# Antibody Fv mutants against an archaeal MecI family regulator

The starting design is an antibody Fv that sits across strands and neighboring helices of its target, an archaeal transcriptional regulator of the MecI family.

Target: MVKLDRINLSNEGLTKFFSPIEAQIMEVLWTTEESTTPEISEKTGIPLSSVAGTLDRLVKAGFAKRTMDKSGNRVRYLYSASESMDKTANTITKKVLDSLVDTFGKLAVENFHTYKNNK

Starting design: VH: EVQLVQSGAEVKKPGESLKISCKGSGYTFTSYTIGWVRQMPGKGLEWMGDINTNKLTTDYSEKFKVQVTISADKSISTAYLQWSSLKASDTAMYYCARLEYKTGIYYDYWGQGTLVTVSS VL: DIVMTQTPLSLSVTPGQPASISCRSSQSLVIDGITLVLHWYLQKPGQSPQLLIYEADERYEGVPDRFSGSGSGTDFTLKISRVEAEDVGVYYCMQTLQFPHTFGQGTKVEIK

Folding the sequences together gives this model.
């Protein structure tokens, strides 16, 4: 289940919904099938410890998942996005719309219809 | 509900073959690894090996690598532990267990155990 | 192989009193600097093992909150804040970081 704790509409692009580090990591996860923590660190230039902590948060929030993989005789995590970028956008859209309906009720629905008709 | 149901107790003689089973239900069998654990009478737990139920690849403890064969049949959601020639020292309780898939590193559900007795 | 060493091997506890079991690994059990791959199981008399604590300190679903786990690197502890009769059995720590996966020797907990 995806957890979306806050939204900052004054930010640009993905940073409306993610921290800057989270956004960079999610972009890697959406463009690869599976990645290790060192591979993500390499691609983003973010220090390994920061990548590890951020991946843990993204997994707990439901935006990423991890699986066990064998490397020699030890296990390691492989990270992937829980869903495609398009499906993640749909999930975020639904949560925002549901929040607006929960807050403003029928008025939110009426405003959505007006918005759709003017696009 | 997740269940692992093992085949019943076995009484065998040295030199006989044996194949015991572990049937998973209530979940997608091929999404989880199945491991086998031995417990000799009055002793602790020993990991024997794992099988990836999708790829059918196995990892064995070196101690058990030549003594047993681990396999699975995806079509009936069943994993197996097999001996070609039992020894008296194989007398033990054998458990199967399911490895949690999502984070992937702990056994969350266990079978009821299969007691194997090997005596002349 | 990673050797898991439990102490004590046997523990006799008065009902309602706390109990503490130690597990030490021969190597660090950390994945990616964040996950401690150490788990605690209880085997009650005549039963299969059951998961109590996973990843050092995470309580498995349905496990009473009198059970808690802690540790870092190579030193791990399972605590039972108030031992009850149903807690009798053998407790095992287990690592799954490295093949072969290994268990501690077990700690038998009994009621006085």
């Amino acid at each position: 289940m995806v957890k979306l704790d806050r939204i900052n509409l004054s930010n640009e692009g993905l940073t409306k919904f993610f921290s800057p580090i989270e956004a960079q990591i999610m972009e890697v996860l959406w463009t690869t099938e599976e990645s290790t923590t060192p591979e993500i660190s390499e691609k983003t230039g973010i220090p390994l410890s920061s990548v590890a902590g951020t991946l843990d948060r993204l997994v707990k929030a439901g935006f990423a998942k991890r699986t066990m993989d064998k490397s020699g005789n030890r296990v390691r995590y492989l990270y992937s996005a829980s869903e495609s970028m398009d499906k993640t956008a749909n999930t975020i859209t639904k949560k925002v719309l549901d929040s607006l309906v929960d807050t403003f009720g029928k008025l939110a629905v009426e405003n959505f219809h007006t918005y759709k008709n003017n696009k | 509900e997740v269940q692992l149901v093992q085949s019943g107790a076995e009484v065998k003689k040295p030199g006989e073959s044996l194949k015991i089973s572990c049937k998973g239900s209530g979940y997608t069998f091929t999404s989880y690894t199945i491991g086998w654990v031995r417990q000799m009478p009055g002793k602790g737990l020993e990991w024997m090996g794992d099988i990836n139920t999708n790829k059918l690849t196995t990892d064995y403890s070196e101690k058990f690598k030549v003594q047993v064969t681990i396999s699975a049949d995806k079509s009936i959601s069943t994993a197996y532990l097999q001996w070609s020639s039992l020894k008296a020292s194989d007398t033990a309780m054998y458990y199967c267990a399911r490895l949690e898939y999502k984070t992937g590193i702990y056994y969350d559900y266990w079978g009821q155990g299969t007691l194997v007795t090997v005596s002349s | 192989d990673i050797v898991m060493t439990q102490t004590p091997l046997s523990l006799s506890v008065t009902p309602g009193q706390p109990a503490s079991i130690s597990c030490r690994s021969s190597q660090s059990l950390v994945i990616d600097g964040i996950t401690l791959v150490l788990h605690w199981y209880l085997q009650k008399p005549g039963q299969s093992p059951q998961l109590l604590i996973y990843e050092a300190d995470e309580r498995y679903e349905g496990v009473p909150d009198r059970f808690s786990g802690s540790g870092s690197g190579t030193d791990f502890t399972l605590k039972i804040s108030r031992v009850e009769a149903e807690d009798v059995g053998v407790y095992y720590c287990m690592q799954t970081l490295q093949f072969p996966h290994t268990f501690g020797q077990g700690t038998k907990v009994e009621i006085k």

Every structure and binding effect described here is computed, not measured. Numbering is sequential along each chain. Antibody residues are marked heavy or light, and unmarked residues belong to the target.

Heavy CDR3 covers Thr67, Met68, Val75 and Tyr77, while heavy Asp59 pairs with Lys70. Light CDR3 makes backbone hydrogen bonds with Asn73 and Val75. Light CDR1 reaches from Tyr77 to the helical residues Thr37, Ala52 and Asp56.

## Heavy Lys102→Thr

Heavy Lys102, in CDR3, only grazes Arg66. Threonine leaves predicted binding unchanged and is not kept. It is just as marginal a contact, so removing the positive charge seems to matter little.

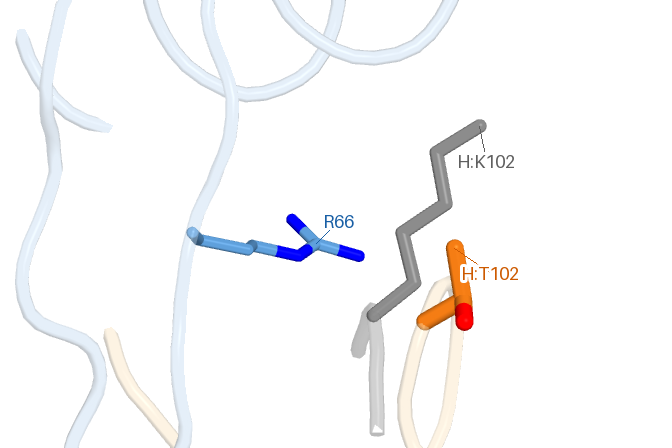
Heavy Lys102→Thr near Arg66, with the old side chain gray, the new one orange and target residues blue. These views use one predicted model apiece and draw its polar contacts as dashes; the text counts only contacts that most of the models share.

## Light Leu97→Trp/Gln98→His

In CDR3, light Leu97 rests on Arg74 and bonds backbone to backbone with Val75, while light Gln98 touches Asn73 and Arg74. The mutant underperforms in silico and is dropped. No reliable pose emerges, and the bulky rings may disturb the backbone pairing.

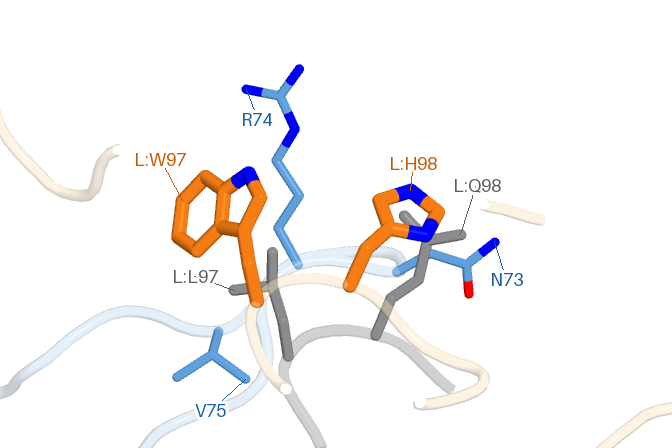
Light Leu97→Trp/Gln98→His with Asn73, Arg74 and Val75.

## Light Asp32→Met/Phe99→Leu

Light Asp32, in CDR1, hydrogen-bonds to Thr37. Light Phe99, in CDR3, lies against Lys70, Asn73 and Val75. The pair is computed to be strongly unfavorable and is discarded. The mutant cannot be placed with confidence, which could reflect the loss of a polar partner, an aromatic surface or both.

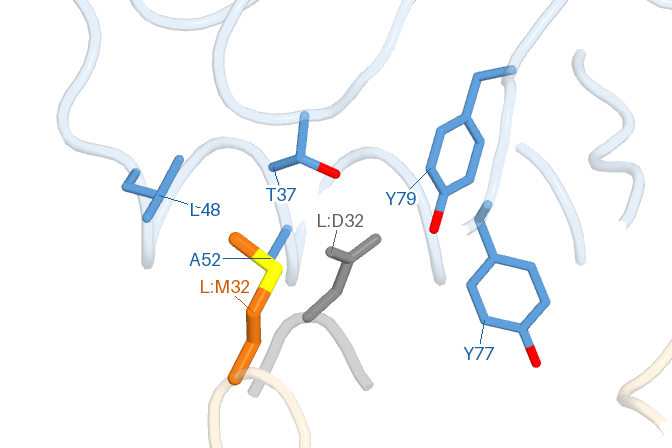
Light Asp32→Met, laid onto the earlier pose, near Thr37, Tyr77 and Tyr79.

## Heavy Asp59→Tyr/light Asp32→Leu

Heavy Asp59, in CDR2, forms a salt bridge with Lys70, and light Asp32 bonds to Thr37. Replacing both is predicted to weaken binding greatly, so both aspartates stay. The pose is uncertain. Lost polar contacts are a plausible cause, though their shares cannot be separated.

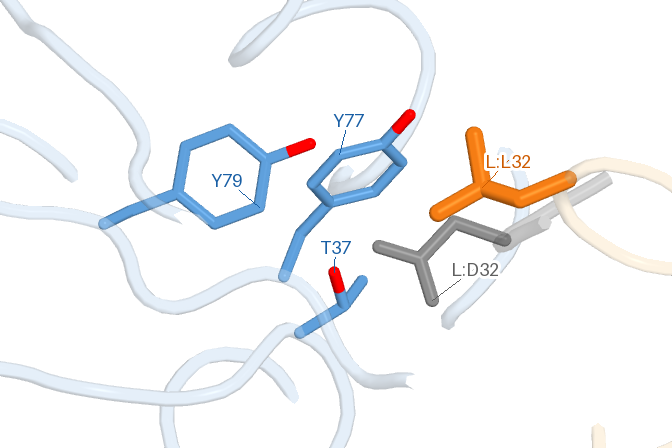
Light Asp32→Leu with Thr37, Tyr77 and Tyr79.

## Light Asp32→Glu

This mutation lengthens the partner of Thr37 by one methylene and preserves its charge. It underperforms the starting design in silico and is set aside. With no dependable pose, the reason is tentative, but the site seems to need aspartate's short reach, which charge alone cannot replace.

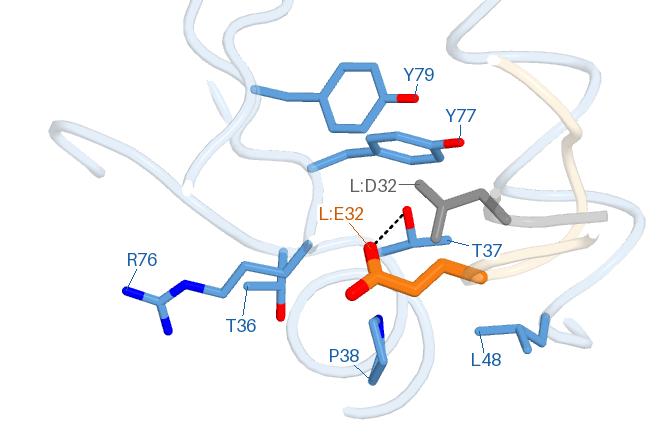
Light Asp32→Glu amid Thr37, Pro38, Leu48, Tyr77 and Tyr79.

## Light Gln98→Leu

Light Gln98 lies against Asn73 and Arg74. Leucine is computed to be neutral and is not adopted. It retains only the Arg74 contact, while light Val30 gains a backbone hydrogen bond to that residue, perhaps an even trade.

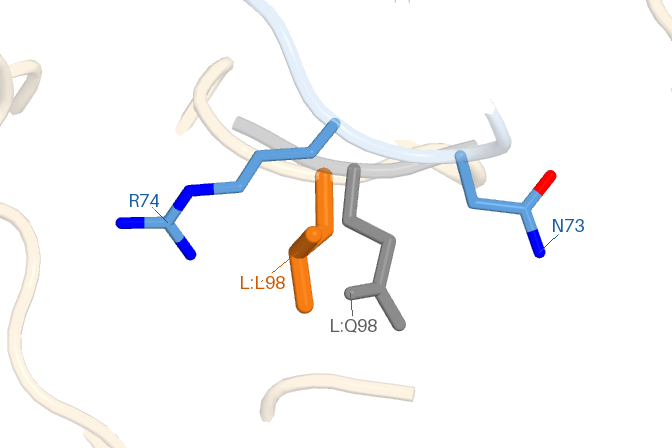
Light Gln98→Leu beside Asn73 and Arg74.

## Heavy Lys102→Ser/light Ile31→Leu

Heavy Lys102 skims Arg66, and light Ile31, in CDR1, rests on Val75 and Tyr77. The mutant outperforms the start in silico and becomes the best design so far. The serine brushes Arg66 and Thr67, and the leucine keeps the isoleucine's partners. These contacts do not explain the gain, and neither mutation can be credited alone.

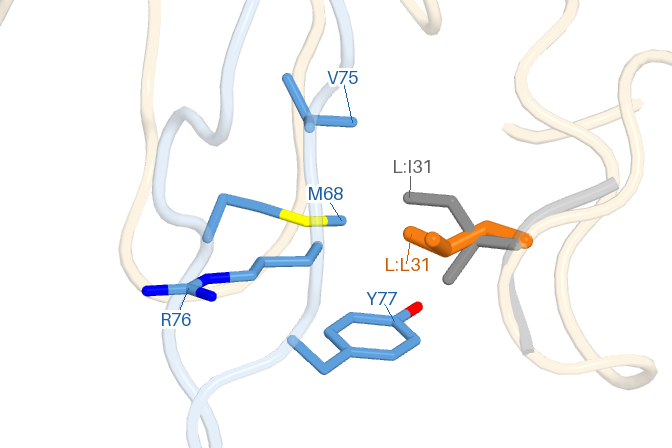
Light Ile31→Leu with Met68, Val75, Arg76 and Tyr77.

## Light Ile34→Arg

Light Ile34, in CDR1, meets a target helix at Ala52 and Asp56. Arginine is predicted to strengthen binding and is carried forward. It lies along Ser49, Ala52 and Gly53, and heavy Thr103 gains a backbone hydrogen bond to Arg66. The small helical residues probably leave room for a long, flexible side chain.

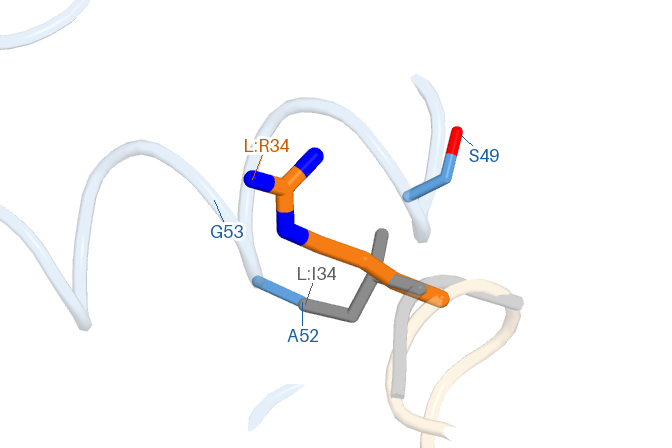
Light Ile34→Arg with Ser49, Ala52 and Gly53, the old binder laid onto the new pose.

## Light Thr35→Phe

Light Thr35 touches Tyr77 in the starting design but has no stable partner in the best design so far. Phenylalanine is computed to be favorable and is retained. Its ring meets Ala52, Asp56 and Tyr77, likely filling space between helix and strand. That apparently outweighs losing the heavy Thr103 hydrogen bond and the contact of light Arg34 with Ser49.

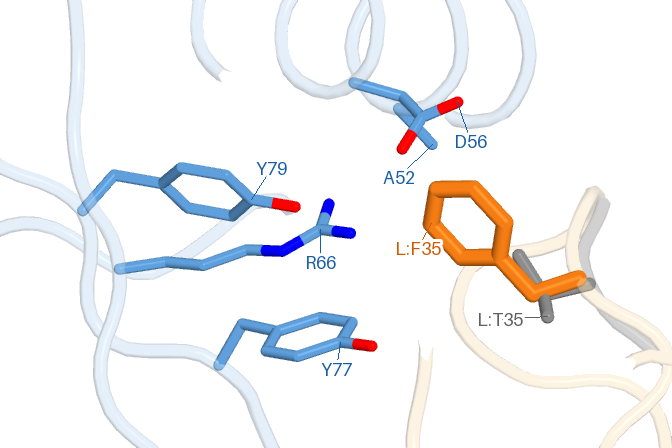
Light Thr35→Phe near Ala52, Asp56 and Tyr77.

## Heavy Thr33→Trp/Thr103→Asp

Heavy Thr33, in CDR1, hardly reaches Met68, and heavy Thr103, in CDR3, grazes Arg66. In silico the mutant ties with the best design so far, which stands. Tryptophan covers Met68 and aspartate forms a salt bridge with Arg66, but heavy Leu99 loses its hold on Met68. Rearrangement and desolvation may cancel the gains.

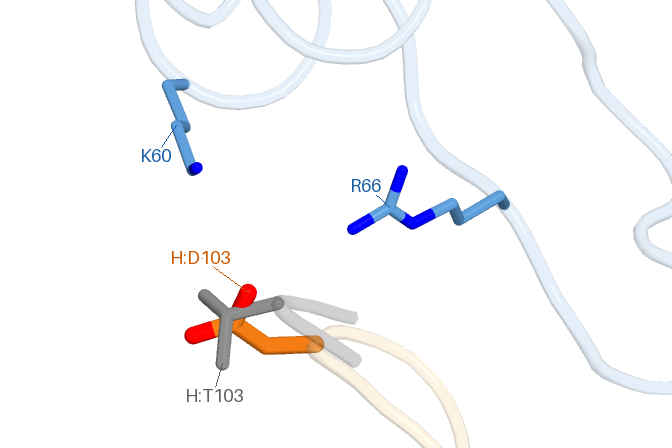
Heavy Thr103→Asp with Lys60 and Arg66.

## Light Val30→Leu

Light Val30, in CDR1, has only a glancing contact with Arg74. Predicted binding holds steady with leucine, and valine stays. The longer side chain engages Arg74 no further, suggesting a peripheral position.

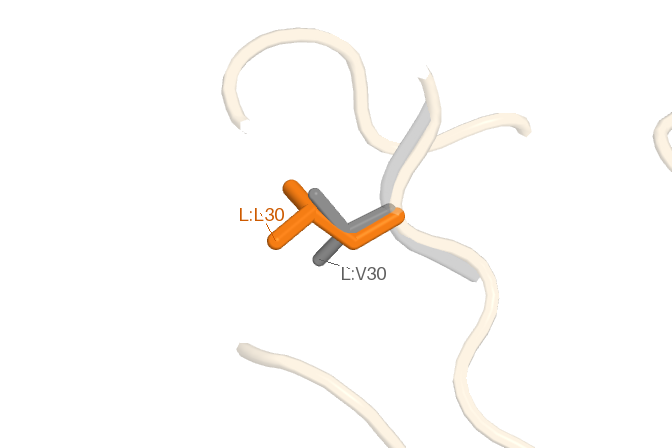
Light Val30→Leu, with no target residue close enough to draw.

## Light Arg34→Ile/Phe35→Leu

Light Arg34 lies on Ala52 and Gly53, near the like-charged Arg57, while light Phe35 spans Ala52, Asp56 and Tyr77. Together the mutations are predicted to weaken binding, and neither is kept. Isoleucine touches only Ala52, leucine misses Ala52, and light Glu55 comes near the acidic Asp56. Reduced helix coverage is the likely cost, consistent with the earlier single mutations.

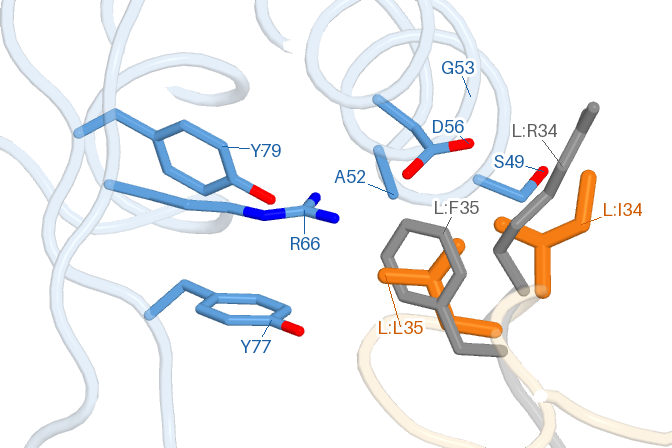
Light Arg34→Ile/Phe35→Leu near Ala52, Gly53, Asp56 and Tyr77.

## Heavy Tyr101→Phe/Thr103→Arg

In CDR3, heavy Tyr101 rests on Thr67 and Met68, and heavy Thr103 skims Arg66. The computed effect is neutral, so the pair is left out. Phenylalanine preserves the packing, and arginine makes a backbone hydrogen bond to Arg66. The tyrosine hydroxyl appears dispensable.

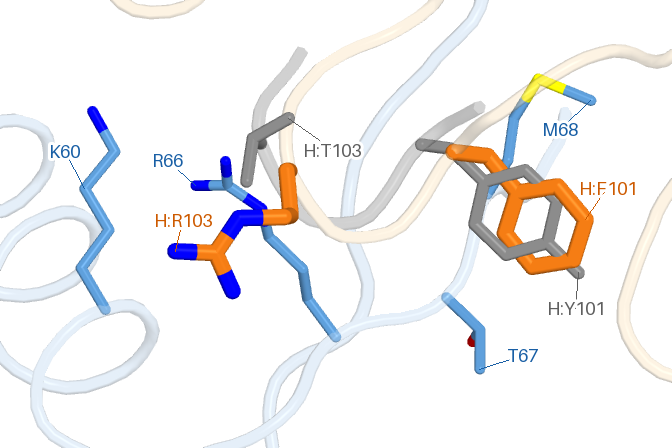
Heavy Tyr101→Phe/Thr103→Arg with Lys60, Arg66, Thr67 and Met68.

## Heavy Asp59→Ser/light Leu97→Arg

Heavy Asp59 pairs with Lys70, while light Leu97 touches Arg74 and bonds to the Val75 backbone. This mutant matches the best design so far in silico and does not replace it. Serine hydrogen-bonds to Lys70, and arginine keeps the backbone pairing but brings positive charge near Arg74. Added hydrogen bonds from light CDR3 to Asn73, Arg74 and Val75 may offset that repulsion and the lost salt bridge.

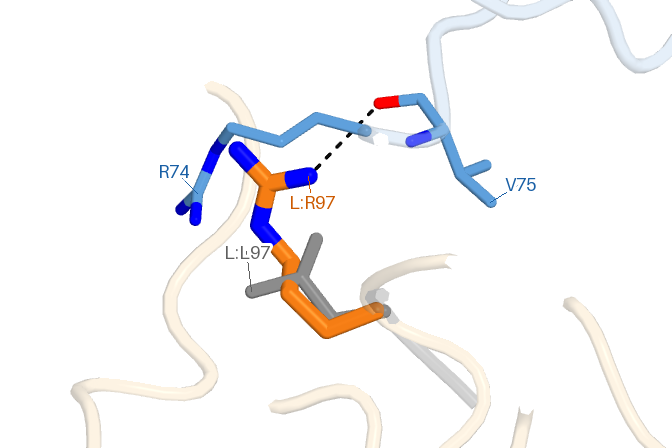
Light Leu97→Arg beside Arg74 and Val75.

## Heavy Ser102→Trp/light Gly33→Leu

Heavy Ser102 now has a backbone hydrogen bond to Arg66, and light Gly33, in CDR1, just reaches Leu48 and Ser49. The mutant underperforms by a wide margin in silico and is dropped. Tryptophan trades the Arg66 bond for packing against Thr67, and leucine presses on Leu48 and Ser49. Despite some gains nearby, heavy Tyr101 loses packing with Thr67, light Asp32 with Thr37 and light Phe35 with Ala52. Bulk at either site may displace the loops.

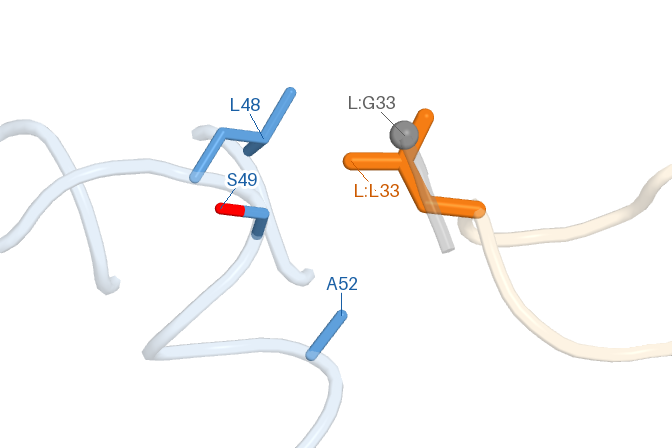
Light Gly33→Leu with Leu48, Ser49 and Ala52.

## Heavy Tyr101→Arg

Heavy Tyr101 covers Thr67 and Met68. Arginine makes no appreciable difference to predicted binding and is not kept. It gives up Thr67 but still lies on Met68 and pairs with its backbone, which may compensate.

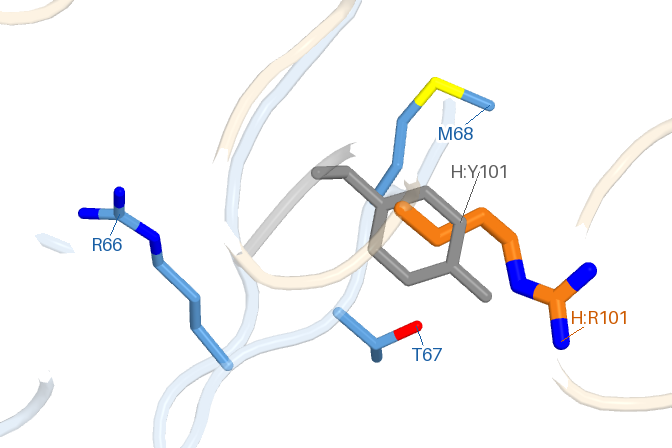
Heavy Tyr101→Arg near Arg66, Thr67 and Met68.

## Light Gln98→Ser

Light Gln98 contacts Asn73 and Arg74. Serine performs about equally in silico, so glutamine remains. A hydrogen bond to the Asn73 backbone replaces the packing. Since leucine is also neutral, the position seems tolerant.

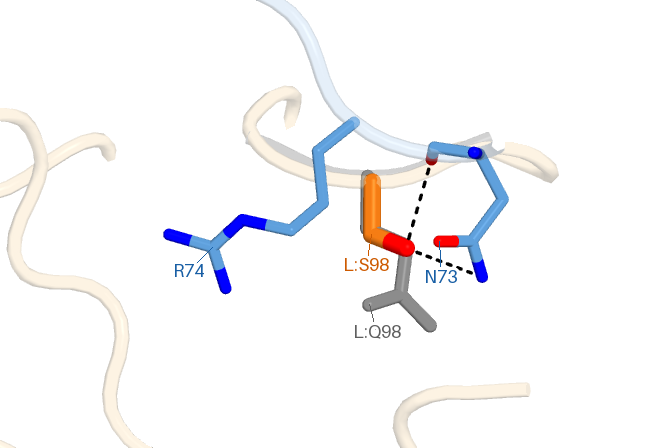
Light Gln98→Ser beside Asn73 and Arg74.

## The final design and what the target wants

The best design overall carries heavy Lys102→Ser and light Ile31→Leu/Ile34→Arg/Thr35→Phe. It far outperforms the start in silico, and its interface is predicted with confidence.

Final design: VH: EVQLVQSGAEVKKPGESLKISCKGSGYTFTSYTIGWVRQMPGKGLEWMGDINTNKLTTDYSEKFKVQVTISADKSISTAYLQWSSLKASDTAMYYCARLEYSTGIYYDYWGQGTLVTVSS VL: DIVMTQTPLSLSVTPGQPASISCRSSQSLVLDGRFLVLHWYLQKPGQSPQLLIYEADERYEGVPDRFSGSGSGTDFTLKISRVEAEDVGVYYCMQTLQFPHTFGQGTKVEIK

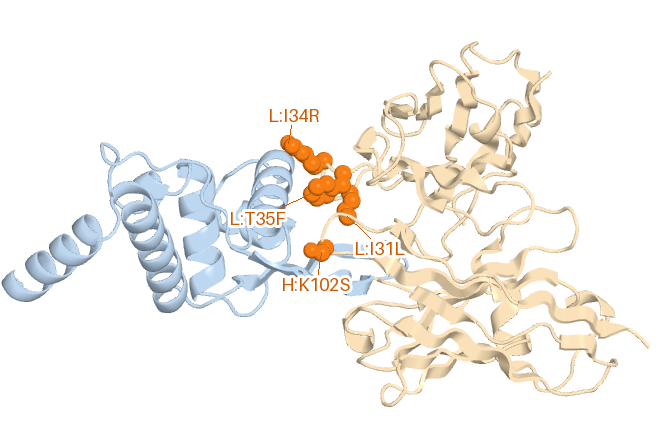
The final complex, with the target pale blue, the binder pale orange and side chains that differ from the start as orange spheres.

The predictions favor a light CDR1 that spans the target's helices and strands: a short carboxylate at light 32 for Thr37, a long arginine at light 34 over Ala52 and Gly53, and an aromatic ring at light 35 against Ala52, Asp56 and Tyr77. Light Leu31 and heavy Ser102 are favored as a pair.

Along the strands and adjoining loop, the modelled interface rests on the backbone bonds of light Leu97 and Phe99, hydrophobic packing by heavy Leu99, Tyr101 and Ile105, and a polar partner for Lys70 at heavy 59. Light 98 and heavy 101 accept varied side chains without predicted gain.

The predictions argue against replacing light Asp32, even with glutamate, and against shrinking light 34 and 35 together. They also disfavor paired rings at light 97 and 98, and combined bulk at light 33 and heavy 102, where new contacts come with the loss of existing ones.